# Shaping a minibinder against a Roadblock/LAMTOR2 protein

The target is a Roadblock/LAMTOR2 domain-containing protein from the Terrabacteria group, and the sequence shown may be just one domain of it.

Target sequence: MSIQELLEQLAGDEGVKAVALVGEDGFVIESVSKEGAADLDFVGGAATSAMASSRALADHLKKGEVEEVMVEFDEGPMLLEPIQASGTTYSLVLLLAGAQNLGRVRFQLKKVRARLQEALA

The starting design, a minibinder of 65 residues: SEEEQRKYLSIFSPLIEALGLKVERIEVEFIPGKGNESSILKVTLYLEDGSLRTWTYLPPDPNNQ

This is the structural model for those sequences.
Amino acid sequence: MSIQELLEQLAGDEGVKAVALVGEDGFVIESVSKEGAADLDFVGGAATSAMASSRALADHLKKGEVEEVMVEFDEGPMLLEPIQASGTTYSLVLLLAGAQNLGRVRFQLKKVRARLQEALA
Amino acid sequence: SEEEQRKYLSIFSPLIEALGLKVERIEVEFIPGKGNESSILKVTLYLEDGSLRTWTYLPPDPNNQ
């Protein structure tokens, strides 16, 4: 499956408003957005900064590597997961309608992650 | 403590700047998982306008315990 098709699979969940794959530099590589969701350039920069801060916090507290970051906004959470592929770390970003969808979304992420890593290899 | 506050502000400076926030204070809380629930690190940013921003970070399960 292509990267775009994998993102579309994640966005197929009703609780997902947007999905973006973000590079190490904060630029959006691929995205799927429903109903004119958030400014994707802002999302890329915010996701990169949130991941960097979360890693620094984990290092400071000696809690290991970051597996997932969730940022709560008034309009719903933004969920971030690192994707390691071919020596590059990408950020997979999901904008959610609400926290009630987290369990199902996390289950879908487990299914899609390996395919994304293969597509990015 | 004031020393911890300075460290947290430094750690979160990239995010604070990216979001254009005016942060007064940062609280970090480790919430251990109960039963089947994962442990989380909860970060609360107290903004100068009195509002809050919260996010959570899910570290890896450190050793199944």

The site on the target combines a helical face from Phe42 to Leu61, a loop from Lys63 to Val66, and a strand from Glu67 to Phe73, with Arg106 nearby. Every structure and binding outcome here is computed, and none is measured. Each candidate mutates the reference, meaning the best binder so far. The first reference is the starting design, which cannot be placed on the target with confidence.

## Around the binder's second and third strands

What does Tyr57Thr do in the binder's third strand?

Result: Predicted binding is about the same, and the starting design remains the reference. A small, polar, β-branched side chain replaces a large aromatic one, but the binder's placement is uncertain with either, so there are no reliable contacts to compare.

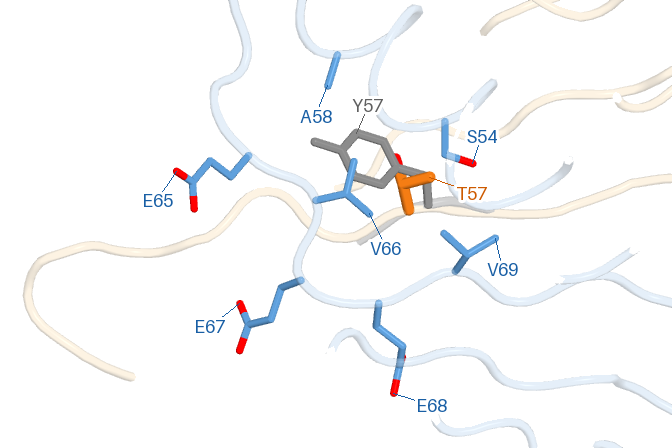
Tyr57Thr, with the old side chain in gray, the new one in orange, and target residues including Ser54, Val66 and Val69 in blue. Only one of the repeated predictions is pictured each time, with dashes for its possible hydrogen bonds; the text follows the consensus of the predictions, so the two can differ.

How does Tyr57Ile fare at the same position?

Result: This candidate is predicted to bind more tightly and becomes the reference. The binder now has a credible placement, with Ile57 against the target's Ser54 and Val66, between its helix and loop. Threonine is also β-branched, so branching alone seems insufficient. The spot probably suits a nonpolar side chain larger than threonine and more compact than tyrosine.

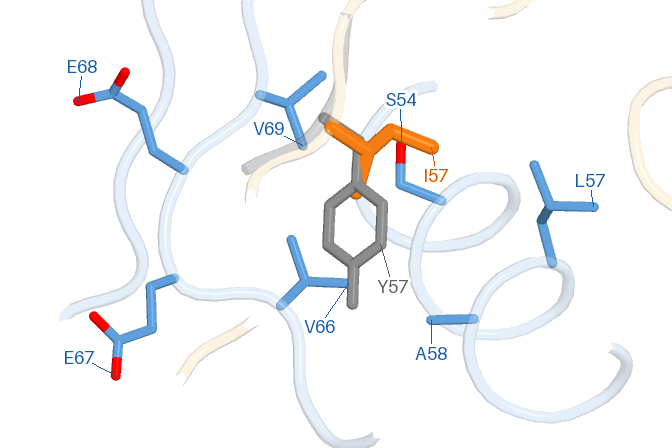
Tyr57Ile among the target's Ser54, Leu57, Ala58, Val66 and Val69.

What follows from Leu41Val in the second strand?

Result: No real change in binding is predicted, so Leu41 stays. Leucine reaches the target's Ala58, Leu61 and Lys63, whereas the shorter valine meets only Leu61. The extra reach apparently adds little at this stage.

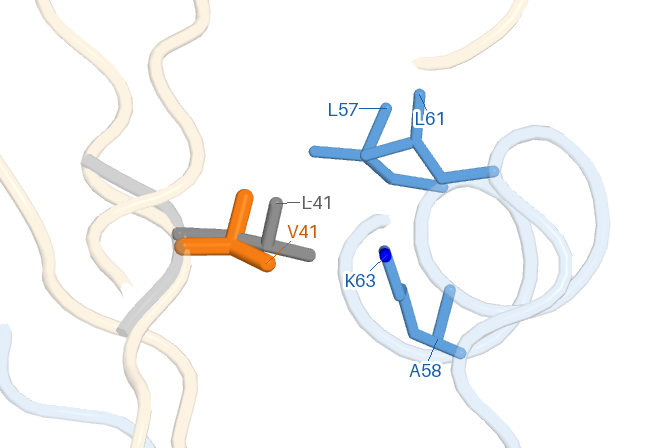
Leu41Val beside the target's Leu57, Ala58, Leu61 and Lys63.

## The binder's first helix and the strand pairing

What happens with Leu19Met in the binder's first helix?

Result: The candidate is expected to bind about as well as the reference, which stands. Leucine rests against the target's Phe42, and the more flexible methionine meets Phe73 instead. Exchanging one aromatic partner for another looks like an even trade.

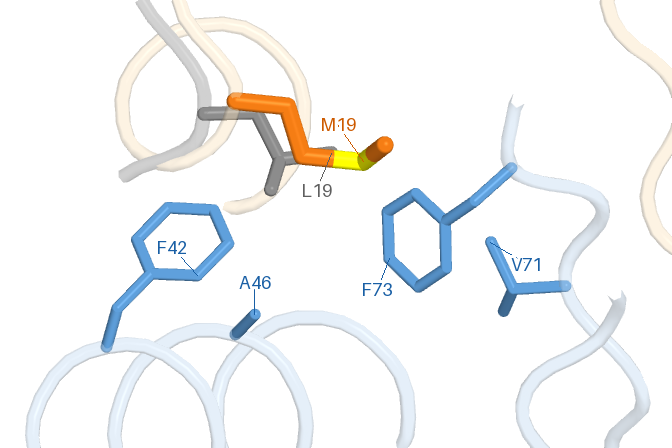
Leu19Met with the target's Phe42, Ala46, Val71 and Phe73.

What is the effect of Thr56Ser in the third strand?

Result: Predicted binding holds level, and Thr56 is retained. Both residues form a backbone-to-backbone hydrogen bond with the target's Met70, as paired β-strands do. Serine lacks threonine's methyl group and loses the packing against Met70, which suggests that this packing contributes little.

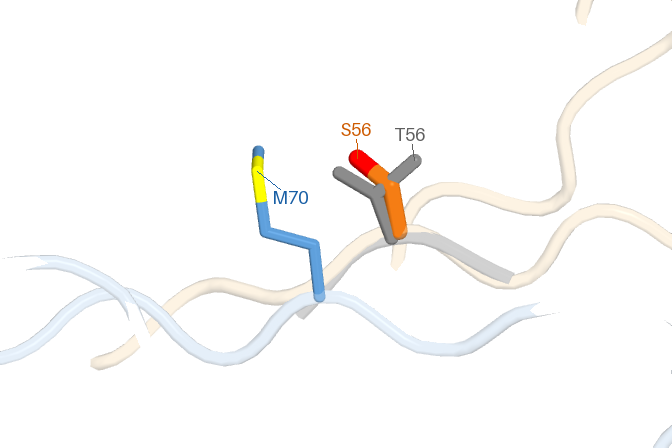
Thr56Ser next to the target's Met70.

How does the helix respond to Leu19Phe?

Result: This mutation is predicted to leave binding much as it is, and it is not adopted. The ring keeps leucine's contact with the target's Phe42 and adds Ala46 and Phe73. The patch accommodates an aromatic group, but wider contact does not by itself improve the prediction.

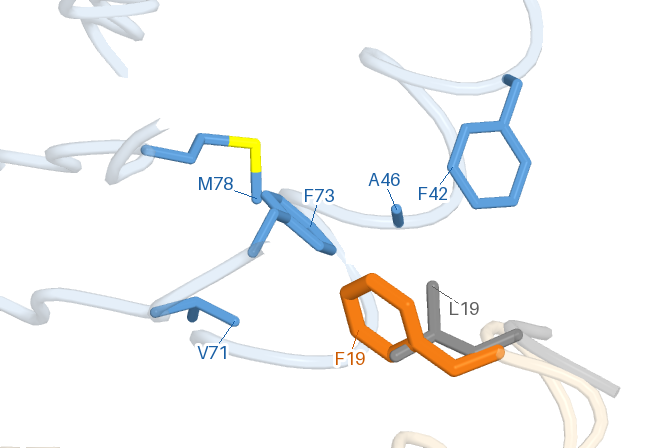
Leu19Phe near the target's Phe42, Ala46, Val71, Phe73 and Met78.

What about Ile11Leu, earlier in that helix?

Result: Expected binding is similar, so the reference keeps Ile11. Both isomers touch the target's Ala56, Leu57 and His60 and make a backbone hydrogen bond to its Ser53. Leucine loses the packing against Ser53, while the backbone of the binder's Asp61 gains a hydrogen bond to the target's Glu67. Either nonpolar shape seems to serve.

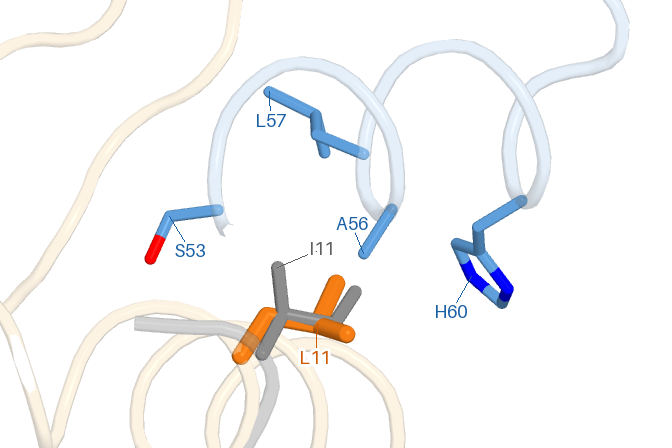
Ile11Leu facing the target's Ser53, Ala56, Leu57 and His60.

What does Ala18Val do on the same helix?

Result: It is predicted to strengthen binding, and Val18 enters the reference. Alanine only grazes the target's Phe42 and Ser49, while valine sits against Phe42 and Ala46.

The third strand changes too. The binder's Arg53 gains a salt bridge with the target's Asp74, and the binder's Thr54 and Trp55 gain hydrogen bonds to the target's Glu72. The binder's Pro60 loses touch with the target's Glu67. The gain may owe as much to these distant adjustments as to valine's added bulk.

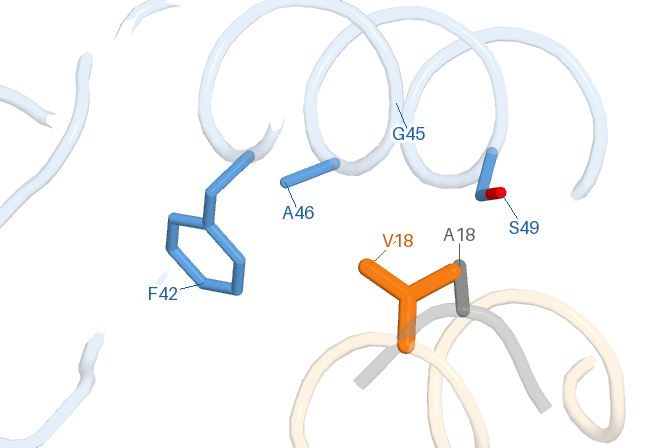
Ala18Val with the target's Phe42, Gly45, Ala46 and Ser49.

## Opposite the target's Val71 and Glu72

How does Thr54Ile affect the third strand?

Result: The candidate is expected to be a stronger binder and takes over as the reference. Old and new residues alike make a backbone hydrogen bond to the target's Glu72, and the binder's Pro60 regains contact with the target's Glu67. These contacts do not clearly explain the gain, though they suggest that the threonine hydroxyl is dispensable.

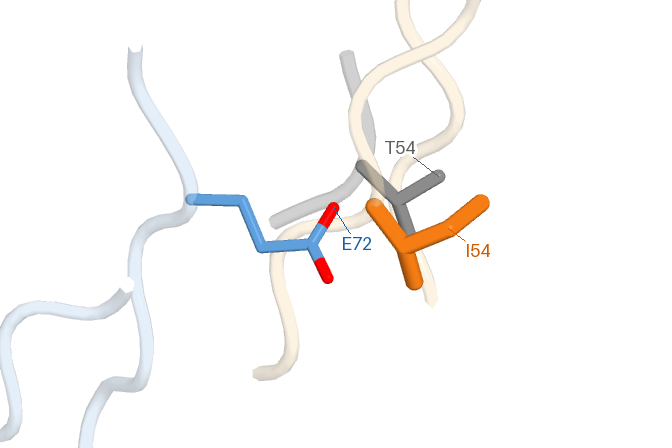
Thr54Ile beside the target's Glu72.

What comes of Trp55Ile, one residue along?

Result: Tighter binding is predicted, and Ile55 is carried forward. Tryptophan lies against the target's Val71 and Glu72 and hydrogen-bonds to the Glu72 backbone. Isoleucine keeps only the Val71 contact.

Its neighbours in the binder move in, however: Ile54 now touches the target's Glu72 and pairs with it backbone to backbone, and Arg53 hydrogen-bonds to that backbone. Arg53 gives up its Glu72 packing and Asp74 salt bridge, and the binder's Val18 leaves the target's Phe42. Removing the bulky ring plausibly lets the strands pair more closely.

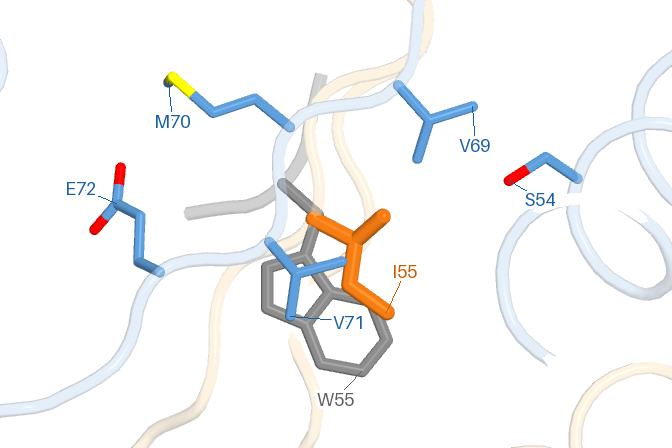
Trp55Ile among the target's Ser54, Val69, Met70, Val71 and Glu72.

What changes with Ile55Leu?

Result: The two versions are predicted to bind about equally, so Ile55 remains. Leucine also contacts the target's Val71. The binder's Ile57 picks up the target's Val69, while the binder's Arg53 loses its hydrogen bond to the target's Glu72 backbone. A medium aliphatic side chain appears to matter more here than where it branches.

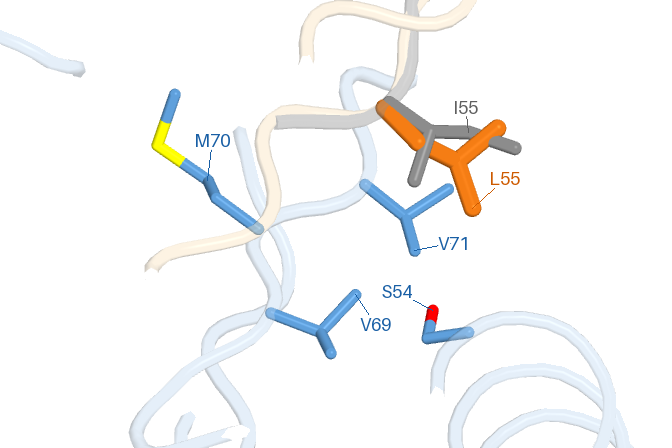
Ile55Leu with the target's Ser54, Val69, Met70 and Val71.

## Across the target's helical face, strand and loop

What does Leu15Thr do in the binder's helix?

Result: Predicted binding is essentially unchanged, and Leu15 is kept. Threonine preserves leucine's contacts with the target's Ser49 and Ala50, and adds hydrogen bonds to their backbone and to Ser53. Elsewhere, the binder's Arg53 swaps its bond to the target's Glu72 backbone for the Asp74 salt bridge, and the binder's Thr56 loses its packing against the target's Met70. The new hydrogen bonds may only repay the cost of burying a hydroxyl and losing nonpolar surface.

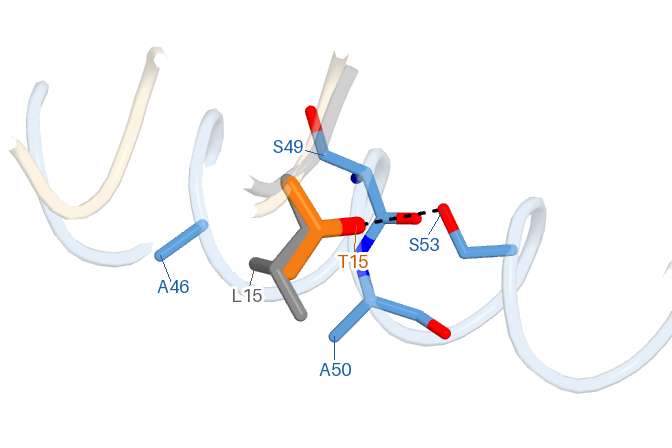
Leu15Thr facing the target's Ala46, Ser49, Ala50 and Ser53.

How do Arg53Leu and Thr56Arg fare together in the third strand?

Result: The pair is predicted to strengthen binding, and both join the reference. At binder position 53, arginine touches the target's Phe73 and hydrogen-bonds to the Glu72 backbone. Leucine loses that bond but covers both Val71 and Phe73, a natural match for nonpolar residues.

At binder position 56, the backbone pairing with the target's Met70 persists. Arginine trades threonine's packing against Met70 for contact and a salt bridge with the target's Glu72. Both changes make chemical sense, but neither is tested alone, so the credit cannot be divided.

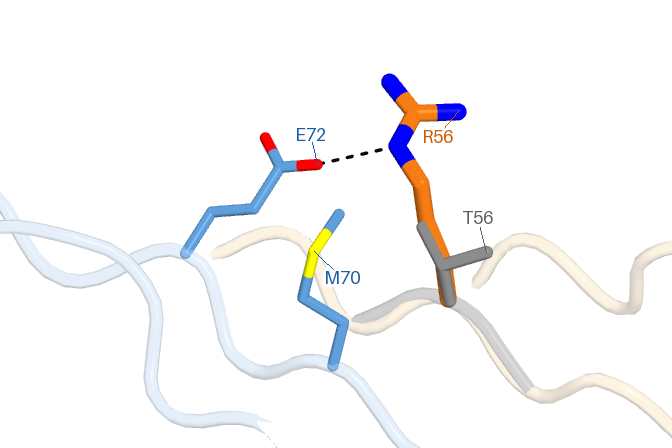
Thr56Arg beside the target's Met70 and Glu72.

What is the effect of Leu58Val, farther along the strand?

Result: The candidate is expected to be neither a stronger nor a weaker binder, and Leu58 stays. Both residues pair through the backbone with the target's Glu67 and Glu68 and lean on Glu68. The binder's Ile57 also gains contact with the target's Val69. Position 58 seems to work mainly through its backbone.

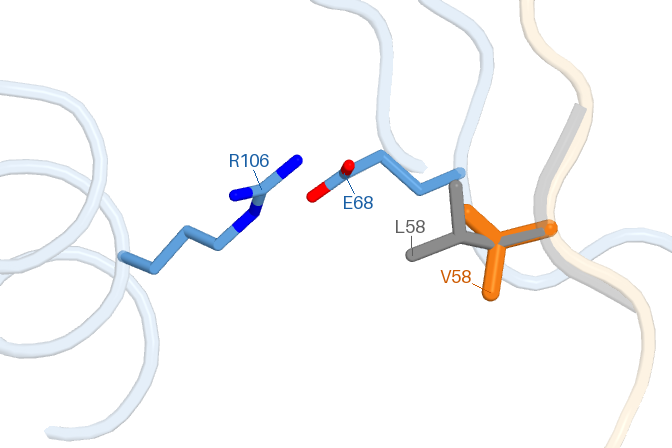
Leu58Val with the target's Glu68 and Arg106.

What happens with Pro59Val, next door?

Result: This design is predicted to bind more tightly and becomes the reference. Proline and valine both touch the target's Lys63. The binder's Ser38 gains a hydrogen bond to the target's Glu67, and the binder's Pro60 loses contact with the target's Glu65. Valine suits a β-strand better than proline does, so the benefit may come from backbone geometry, although the local contact does not establish this.

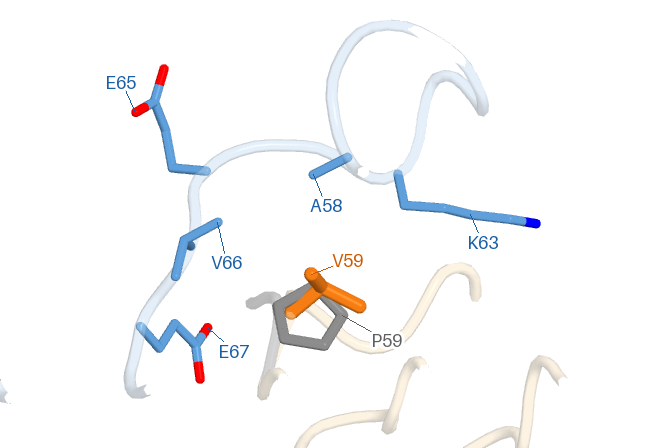
Pro59Val near the target's Ala58, Lys63, Glu65, Val66 and Glu67.

## The binder's helix near the target's Phe42

What does the reversal Val18Ala do in this setting?

Result: Binding is predicted to stay about level, and the reference retains Val18. Valine now rests on the target's Gly45 and Ala46, while alanine only brushes Phe42, Gly45 and Ser49. Valine's earlier advantage does not reappear, perhaps because the remodelled third strand now holds the binder in place without its help.

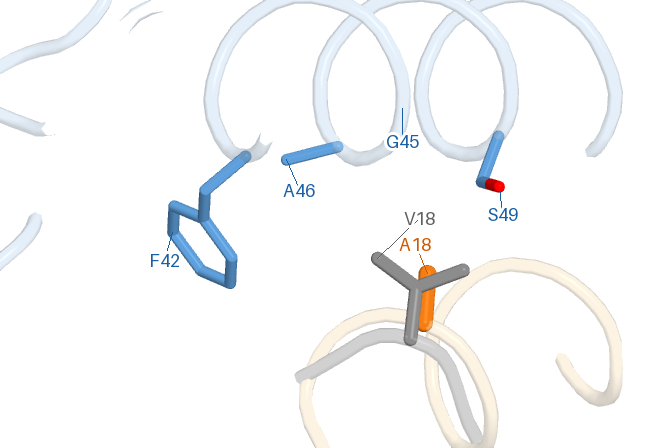
Val18Ala with the target's Phe42, Gly45, Ala46 and Ser49.

How does Leu19Met fare with the present reference?

Result: Expected binding is again comparable, so Leu19 remains. Leucine now touches both the target's Phe42 and Phe73, and methionine keeps only Phe73. The position appears tolerant of different large nonpolar side chains.

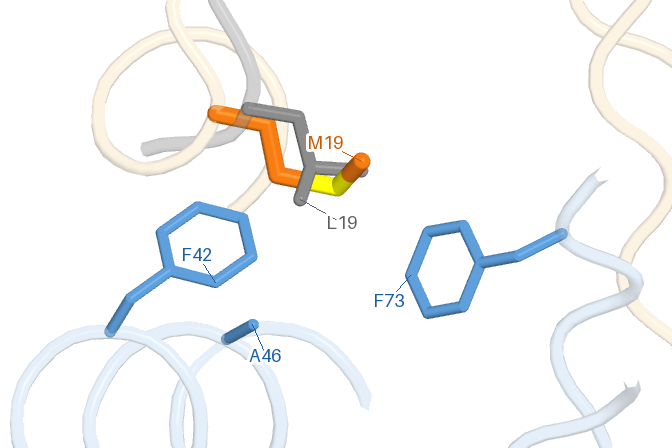
Leu19Met beside the target's Phe42, Ala46 and Phe73.

## The whole interface

The best design overall is the reference established by Pro59Val. It carries Ala18Val, Arg53Leu, Thr54Ile, Trp55Ile, Thr56Arg, Tyr57Ile and Pro59Val. It is predicted to bind far more tightly than the starting design, and its interface is modelled with confidence.

Its sequence: SEEEQRKYLSIFSPLIEVLGLKVERIEVEFIPGKGNESSILKVTLYLEDGSLLIIRILVPDPNNQ

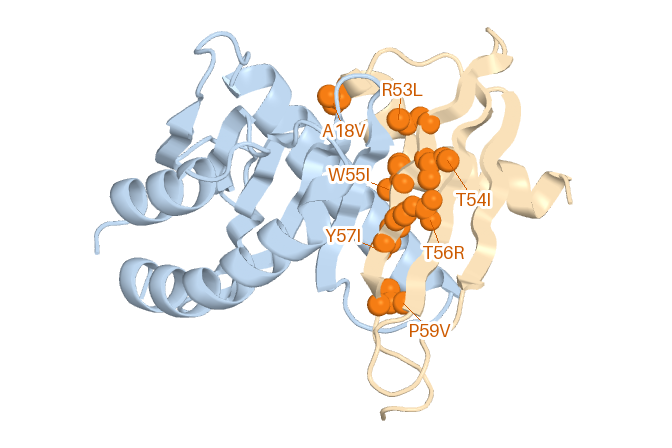
The whole final complex, with the target in pale blue, the binder in pale orange, and side chains that differ from the start as orange spheres.

## What this target wants from a binder

The predictions favor a binder strand that pairs with the target's strand, with binder positions 54, 56 and 58 bonding through the backbone to the target's Glu72, Met70, and Glu67 and Glu68, respectively. Medium aliphatic side chains suit the positions between: isoleucine at 57 for the target's Ser54 and Val66, and isoleucine or leucine at 55 for its Val71. Isoleucine is preferred at binder position 54 and valine at 59. The binder's Leu53 and Arg56 are favored as a pair, offering nonpolar cover for the target's Val71 and Phe73 and a positive charge for its Glu72.

The target's helical face takes mostly nonpolar cover. The binder's Tyr8, Ile11, Phe12, Val28 and Leu41 gather around the target's Leu57, while the binder's Leu15, Val18 and Leu19 extend the contact toward Phe42. Positions 11, 15, 19 and 41 tolerate the substitutions tried, and valine at 18 helps only in the earlier setting.

In the binder's pairing strand, the predictions argue against bulky aromatics at 55 and 57, threonine at 54 and 57, and proline at 59. They also caution against adding contacts for their own sake, since neither a larger ring at binder position 19 nor extra hydrogen bonds at 15 improves predicted binding.